Researcher: The target is a DUF4258 domain-containing protein from Sulfolobaceae.

Target sequence: MEVIDVIMNVIVYGSSYLVDRLGFKIRAENADDPLTINFFEKTKADILTEGVSMGRTSHYLKENENAYWIYTVRDNKEELYYINFKAKTAILYILE

Starting minibinder: SKREYKDEMLKIVKKQFLVAQKNGIEADDYFSDLFKVIRTLNPKLPKVETDNPEMLKLHKELDDLIKKYQQ

A model of the two together, with the target as the first chain:
Amino acid sequence: MEVIDVIMNVIVYGSSYLVDRLGFKIRAENADDPLTINFFEKTKADILTEGVSMGRTSHYLKENENAYWIYTVRDNKEELYYINFKAKTAILYILE
Amino acid sequence: SKREYKDEMLKIVKKQFLVAQKNGIEADDYFSDLFKVIRTLNPKLPKVETDNPEMLKLHKELDDLIKKYQQ
Repeated sequence: MEVIDVIMNVIVYGSSYLVDRLGFKIRAENADDPLTINFFEKTKADILTEGVSMGRTSHYLKENENAYWIYTVRDNKEELYYINFKAKTAILYILE
Repeated sequence: SKREYKDEMLKIVKKQFLVAQKNGIEADDYFSDLFKVIRTLNPKLPKVETDNPEMLKLHKELDDLIKKYQQ
């Protein structure tokens, strides 16, 4: 399975792809406190600047050999994923 | 099933993305609209705004798949 396949499936199906199809453990968090919002916005800026565009509203960025960031807009919500393929874990931040 | 149909569309869209990357084709609007088509199962494809023959062939494959699904 290629990373591009995972990224496109997350863009279309959301976090349920990681959990239901790939068996990842995921932690989801709303970005609703100032520190988390600041972290979200700085990480988003890095992804938009250094990442690869997969449409206007979806970008990904390789962090290292085992980990990728995905920024995407789904259902009028901004979603930021950090995915570790070796650990099979992910963190999802949601900003409304 | 709807999921199997979406998965078939995503295989074709992946090929288009790789062609666009390889050839330096700017198509962000097209891909954004394609992902919306897939999420909502909208039968109307966005307009392809390139004359690249591989992109056009793959766009036709998407169109054929939509027609097959609607039978």

Modeller: All structures and binding changes here are computed predictions, not measurements.

Researcher: What consequence does K14H in the binder have for binding?

Modeller: Predicted binding becomes weaker. Lys14, in the binder's first helix, forms salt bridges with target Glu2 and Asp5. Histidine hydrogen-bonds to both and still meets target Met8, but it is mostly uncharged, which probably suits this acidic patch less well.

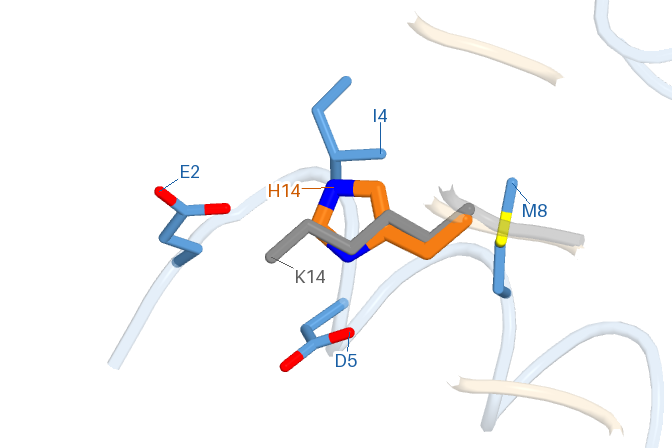
K14H beside target Glu2, Ile4, Asp5 and Met8, with the old side chain gray, the new one orange and target residues blue. These views use one predicted model apiece and draw its polar contacts as dashes; some don't hold up in repeat predictions, and the text doesn't count them.

Researcher: What's N52H likely to do?

Modeller: Likely nothing. This binder loop position makes no lasting contact with the target as either asparagine or histidine.

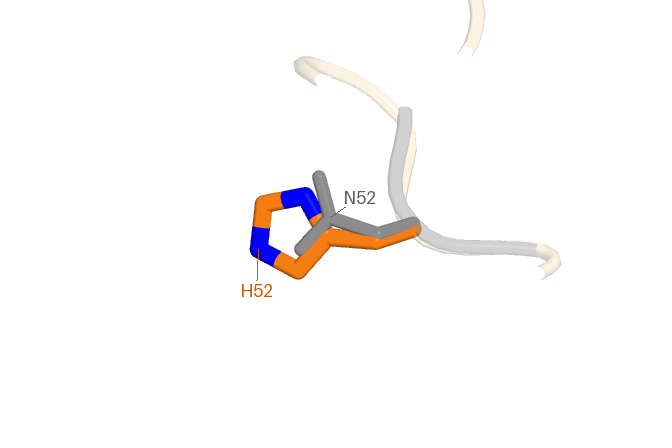
N52H, with no target residue close enough to draw.

Researcher: Is R3W favourable or unfavourable?

Modeller: Unfavourable, by prediction. In the first helix, tryptophan keeps Arg3's backbone hydrogen bond to target Tyr13 and its contact with Tyr13 and Arg21. It also removes a positive charge near that target arginine, so the contacts don't explain the loss.

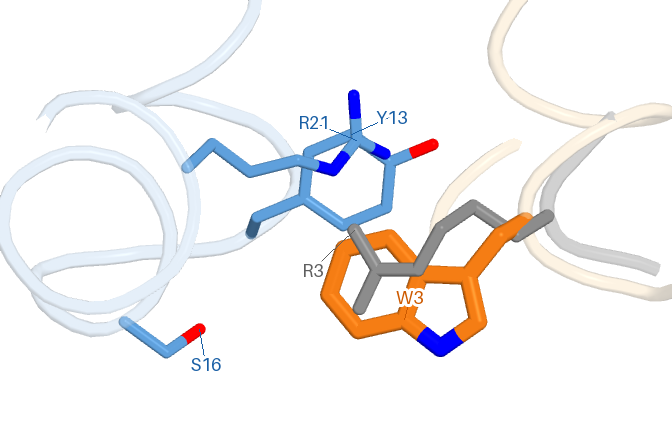
R3W near target Tyr13, Ser16 and Arg21.

Researcher: Is binding impaired by Q70N?

Modeller: No, it's predicted to be preserved. Neither amide engages the target from this spot in the binder's third helix. The starting design remains the template.

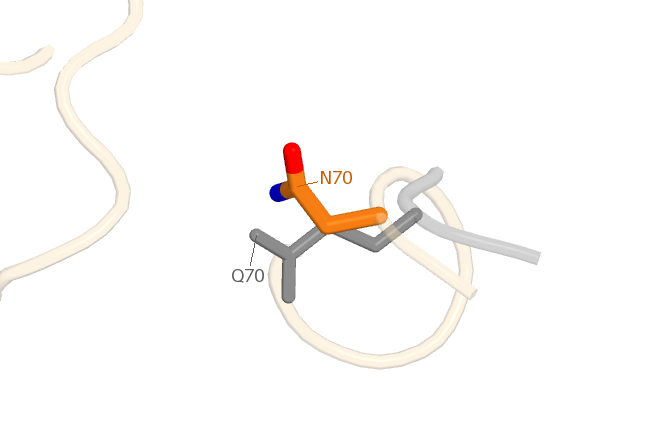
Q70N, with no target residue within drawing range.

Researcher: Quick check on K6I: gain, loss, or wash?

Modeller: A predicted gain, so this mutant becomes the template. Both side chains lie against target Tyr13 from the first helix. The partner is unchanged, but branched, nonpolar isoleucine may suit the aromatic ring better than flexible, charged lysine.

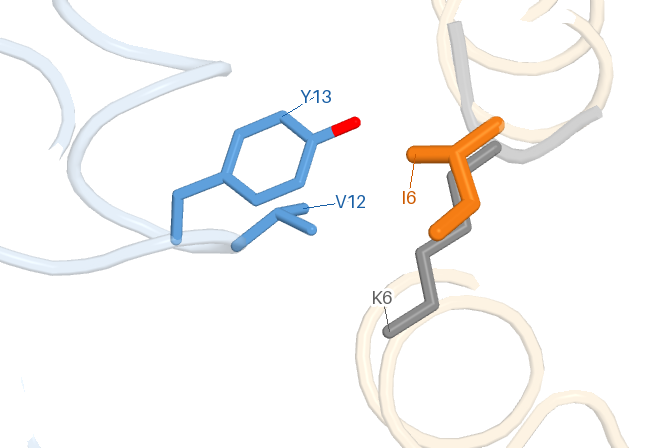
K6I beside target Val12 and Tyr13.

Researcher: Is L10T worth making?

Modeller: Not for binding; no real change is expected, so leucine stays. From the first helix, Leu10 touches target Asn9 and Val12, whereas the smaller threonine touches Met8. One contact may compensate for the loss of the others.

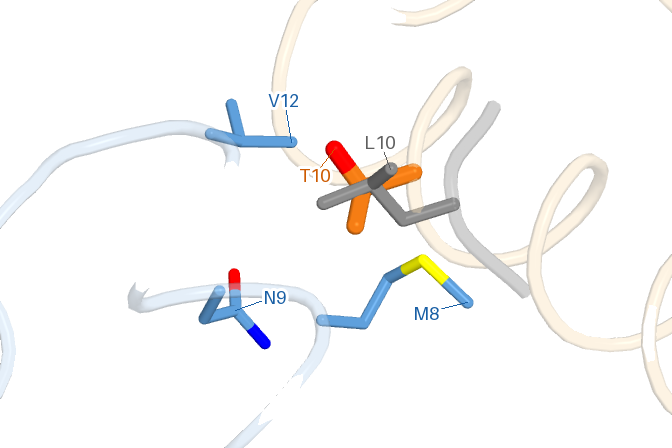
L10T near target Met8, Asn9 and Val12.

Researcher: What consequence do N42S and I66L have together?

Modeller: Modelled binding becomes stronger, and both join K6I in the template. Neither the loop position 42 nor the third-helix position 66 holds a steady target contact, before or after. Elsewhere, binder Phe17 reaches target Ile4, and binder Arg3 makes its backbone hydrogen bond to target Tyr13 while leaving Arg21. The effect may be indirect, and neither substitution can be credited alone.

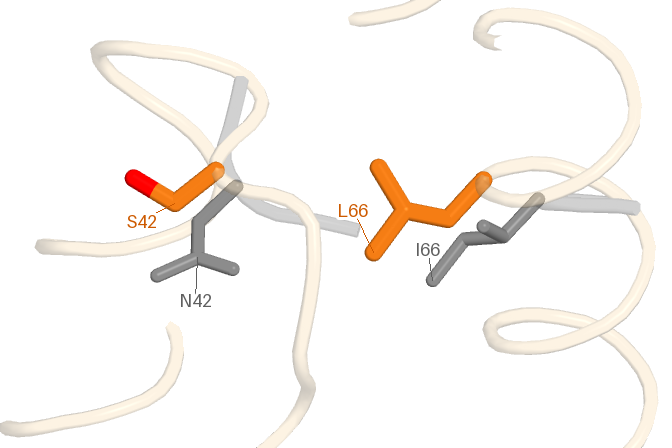
N42S and I66L, with no target residue near enough to show.

Researcher: What are L18R and D28S likely to do?

Modeller: Likely diminish binding greatly. Leu18, in the first helix, only grazes target Ile4, and arginine there gains a salt bridge to target Asp5, but binder Lys14 loses its bridge to Glu2. In the second helix, Asp28 hydrogen-bonds to target Ser53 and pairs backbones with Arg56, while serine keeps only the contact with Gly55. Either disruption could contribute.

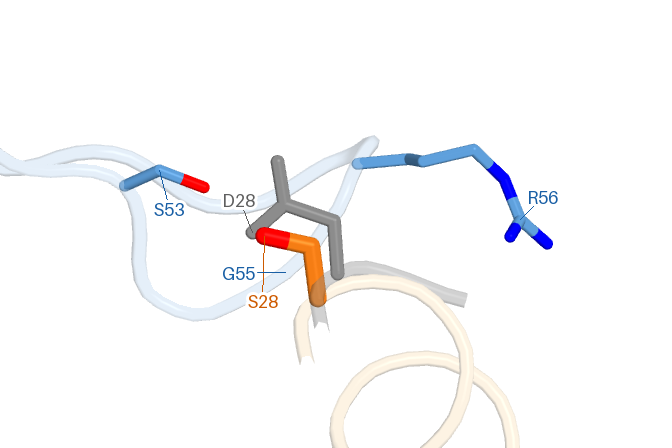
D28S beside target Ser53, Gly55 and Arg56.

Researcher: Are R3M and K14E favourable or unfavourable together?

Modeller: The prediction is unfavourable. Met3 loses the backbone hydrogen bond and only brushes target Tyr13 and Arg21. Glu14 gives up the salt bridges to target Glu2 and Asp5 and puts a negative charge beside Asp5. Repulsion is a plausible cause, though this mutant doesn't isolate it.

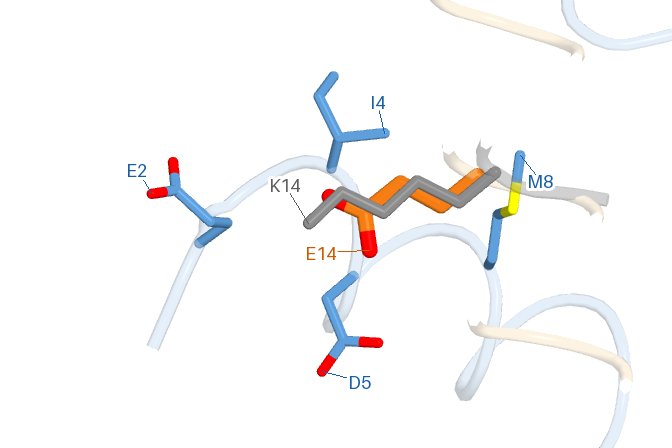
K14E near target Glu2, Ile4, Asp5 and Met8.

Researcher: Is binding impaired by I6K with F35L?

Modeller: Yes, severely, in the model. Lys6 still meets target Tyr13 but undoes the earlier favourable substitution. Phe35, in the second helix, rests on a hydrophobic patch of target Met8, Ile11, Val12 and Met54, which the smaller leucine hardly reaches. Neighbouring contacts fall away too, including binder Phe17 with Met8. Both substitutions may cost something.

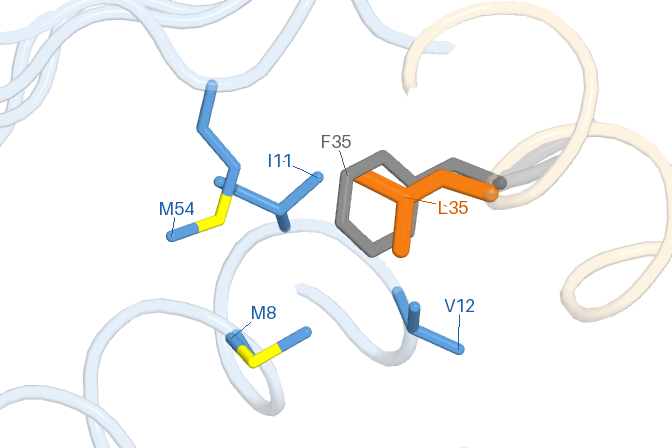
F35L facing target Met8, Ile11, Val12 and Met54.

Researcher: R3I: gain, loss, or wash?

Modeller: A computed wash, so arginine stays. Isoleucine loses the backbone hydrogen bond to target Tyr13 and only skims Tyr13 and Arg21. That bond therefore seems dispensable.

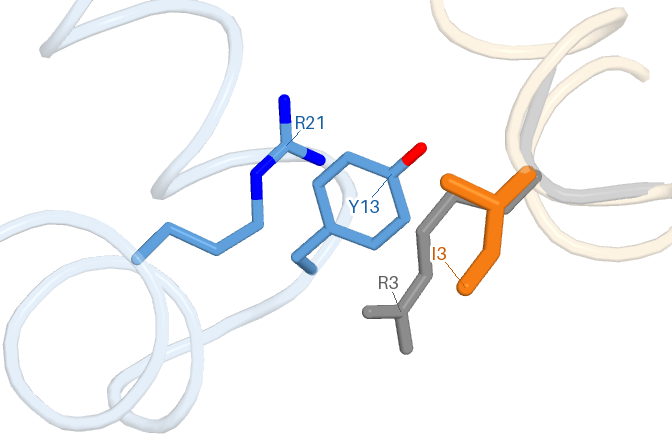
R3I near target Tyr13 and Arg21.

Researcher: Are D33E and F35L worth combining?

Modeller: Probably not; binding is predicted to fall. Asp33, in the second helix, forms a salt bridge with target Arg56, which the longer glutamate fails to hold despite having the same charge. Leu35 again makes scant contact with the hydrophobic patch, and binder Ile38 loses target Val12. Both F35L mutants fare poorly, but each carries another substitution.

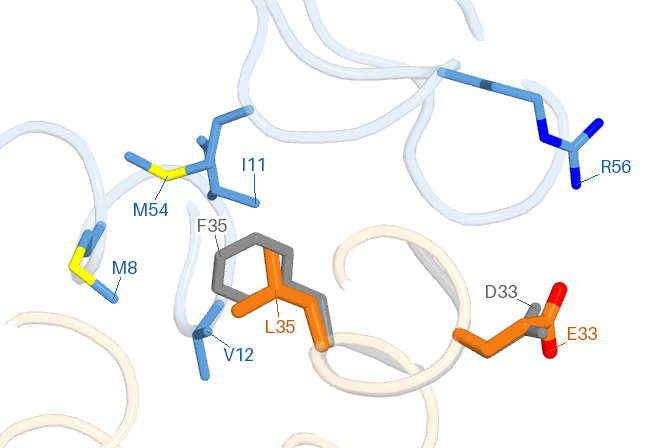
D33E and F35L with target Met8, Ile11, Val12, Met54 and Arg56.

Researcher: What consequence does K14Q have?

Modeller: Binding is expected to weaken. Glutamine hydrogen-bonds to target Asp5 and touches Met8, but cannot replace lysine's salt bridges to Glu2 and Asp5. Together with the histidine and glutamate results, this suggests that the site rewards positive charge.

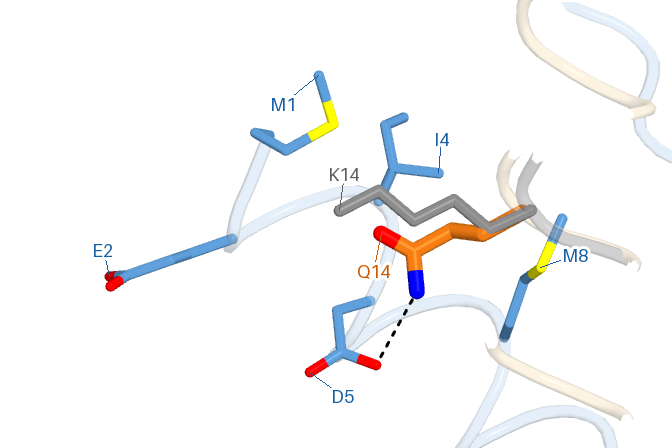
K14Q beside target Met1, Glu2, Ile4, Asp5 and Met8.

Researcher: What are R3Y and D7E likely to do?

Modeller: Likely diminish binding. Tyr3 lies against target Tyr13 but loses the backbone hydrogen bond. Asp7, also in the first helix, hydrogen-bonds to Tyr13 and forms a salt bridge with target Arg21, and glutamate keeps neither. Aspartate's shorter reach may fit better, though the tyrosine could share the blame.

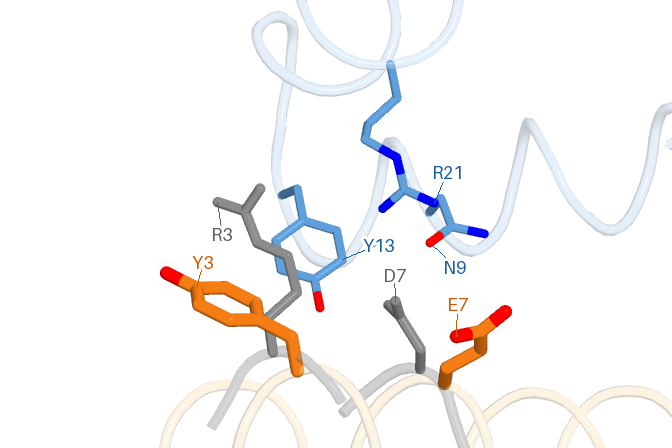
R3Y and D7E near target Asn9, Tyr13 and Arg21.

Researcher: Are L10F and V13F favourable or unfavourable?

Modeller: Strongly unfavourable, as modelled. Phe10 adds target Met8 and Tyr13 to leucine's partners, and Phe13 touches Met8 as valine does. Binder Arg39 even gains a salt bridge to target Asp75. However, binder Arg3 and Asp7 lose their hydrogen bonds to Tyr13, and Ile6 loses touch with it. The added bulk may push the first helix out of position.

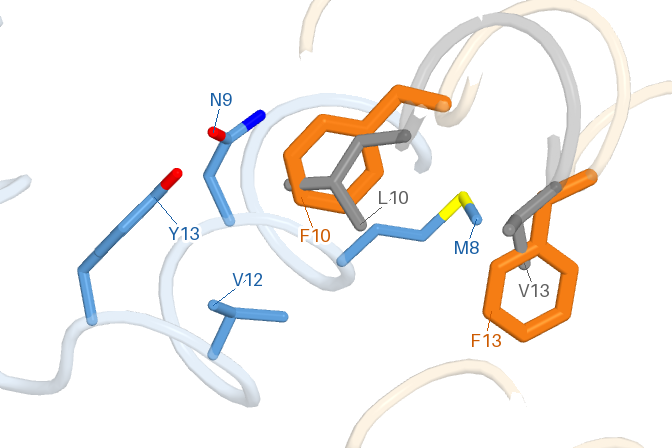
L10F and V13F beside target Met8, Asn9, Val12 and Tyr13.

Researcher: Is binding impaired by K14W with R39M?

Modeller: Yes, a large loss is predicted, though the mutant's placement on the target is too uncertain to describe new contacts. Tryptophan removes the charge Lys14 offers target Glu2 and Asp5. Methionine removes the polar end of Arg39, a second-helix residue that hydrogen-bonds to target Ile11's backbone and touches Val12, albeit near the like-charged Arg74. Either substitution could matter.

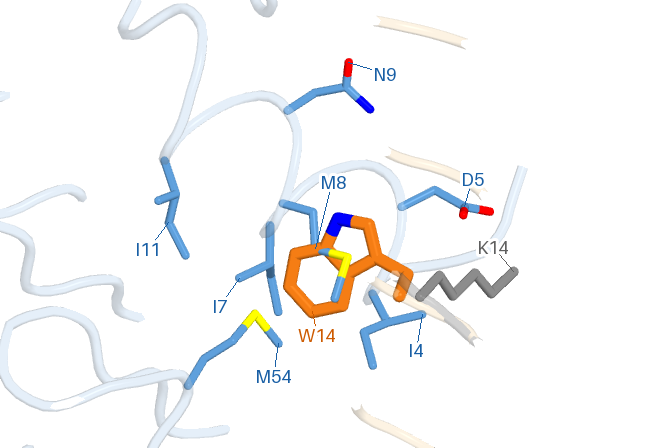
K14W, laid onto the template's pose, near target Ile4, Asp5, Ile7, Met8, Asn9, Ile11 and Met54.

Researcher: Which design comes out best overall?

Modeller: The template carrying K6I, N42S and I66L. It is predicted to bind better than the start, with a confidently modelled interface.

Final sequence: SKREYIDEMLKIVKKQFLVAQKNGIEADDYFSDLFKVIRTLSPKLPKVETDNPEMLKLHKELDDLLKKYQQ

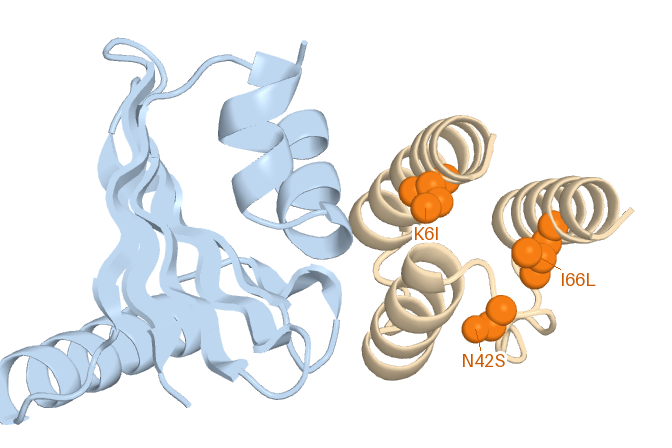
The final complex, with the target pale blue, the binder pale orange and side chains that differ from the start as orange spheres.

Researcher: What does this target want from a binder?

Modeller: The predictions favor nonpolar cover for target Met8, Ile11, Val12 and Met54, supplied by binder Phe35 with Leu10, Val13, Phe17 and Ile38. They also favor isoleucine over lysine at binder position 6, against target Tyr13.

Around that core, they favor matched charges, most clearly binder Lys14 facing target Glu2 and Asp5. Binder Asp7 pairs with target Arg21, and binder Asp28, Asp29 and Asp33 gather around target Arg56, while binder Arg39 bonds to the backbone of target Ile11.

They argue against losing the positive charge at binder position 14 or placing tryptophan at 3. On the less certain evidence of paired substitutions, they also discourage shrinking Phe35, replacing Asp28 with serine, lengthening Asp7 or Asp33, and crowding positions 10 and 13 with aromatic rings.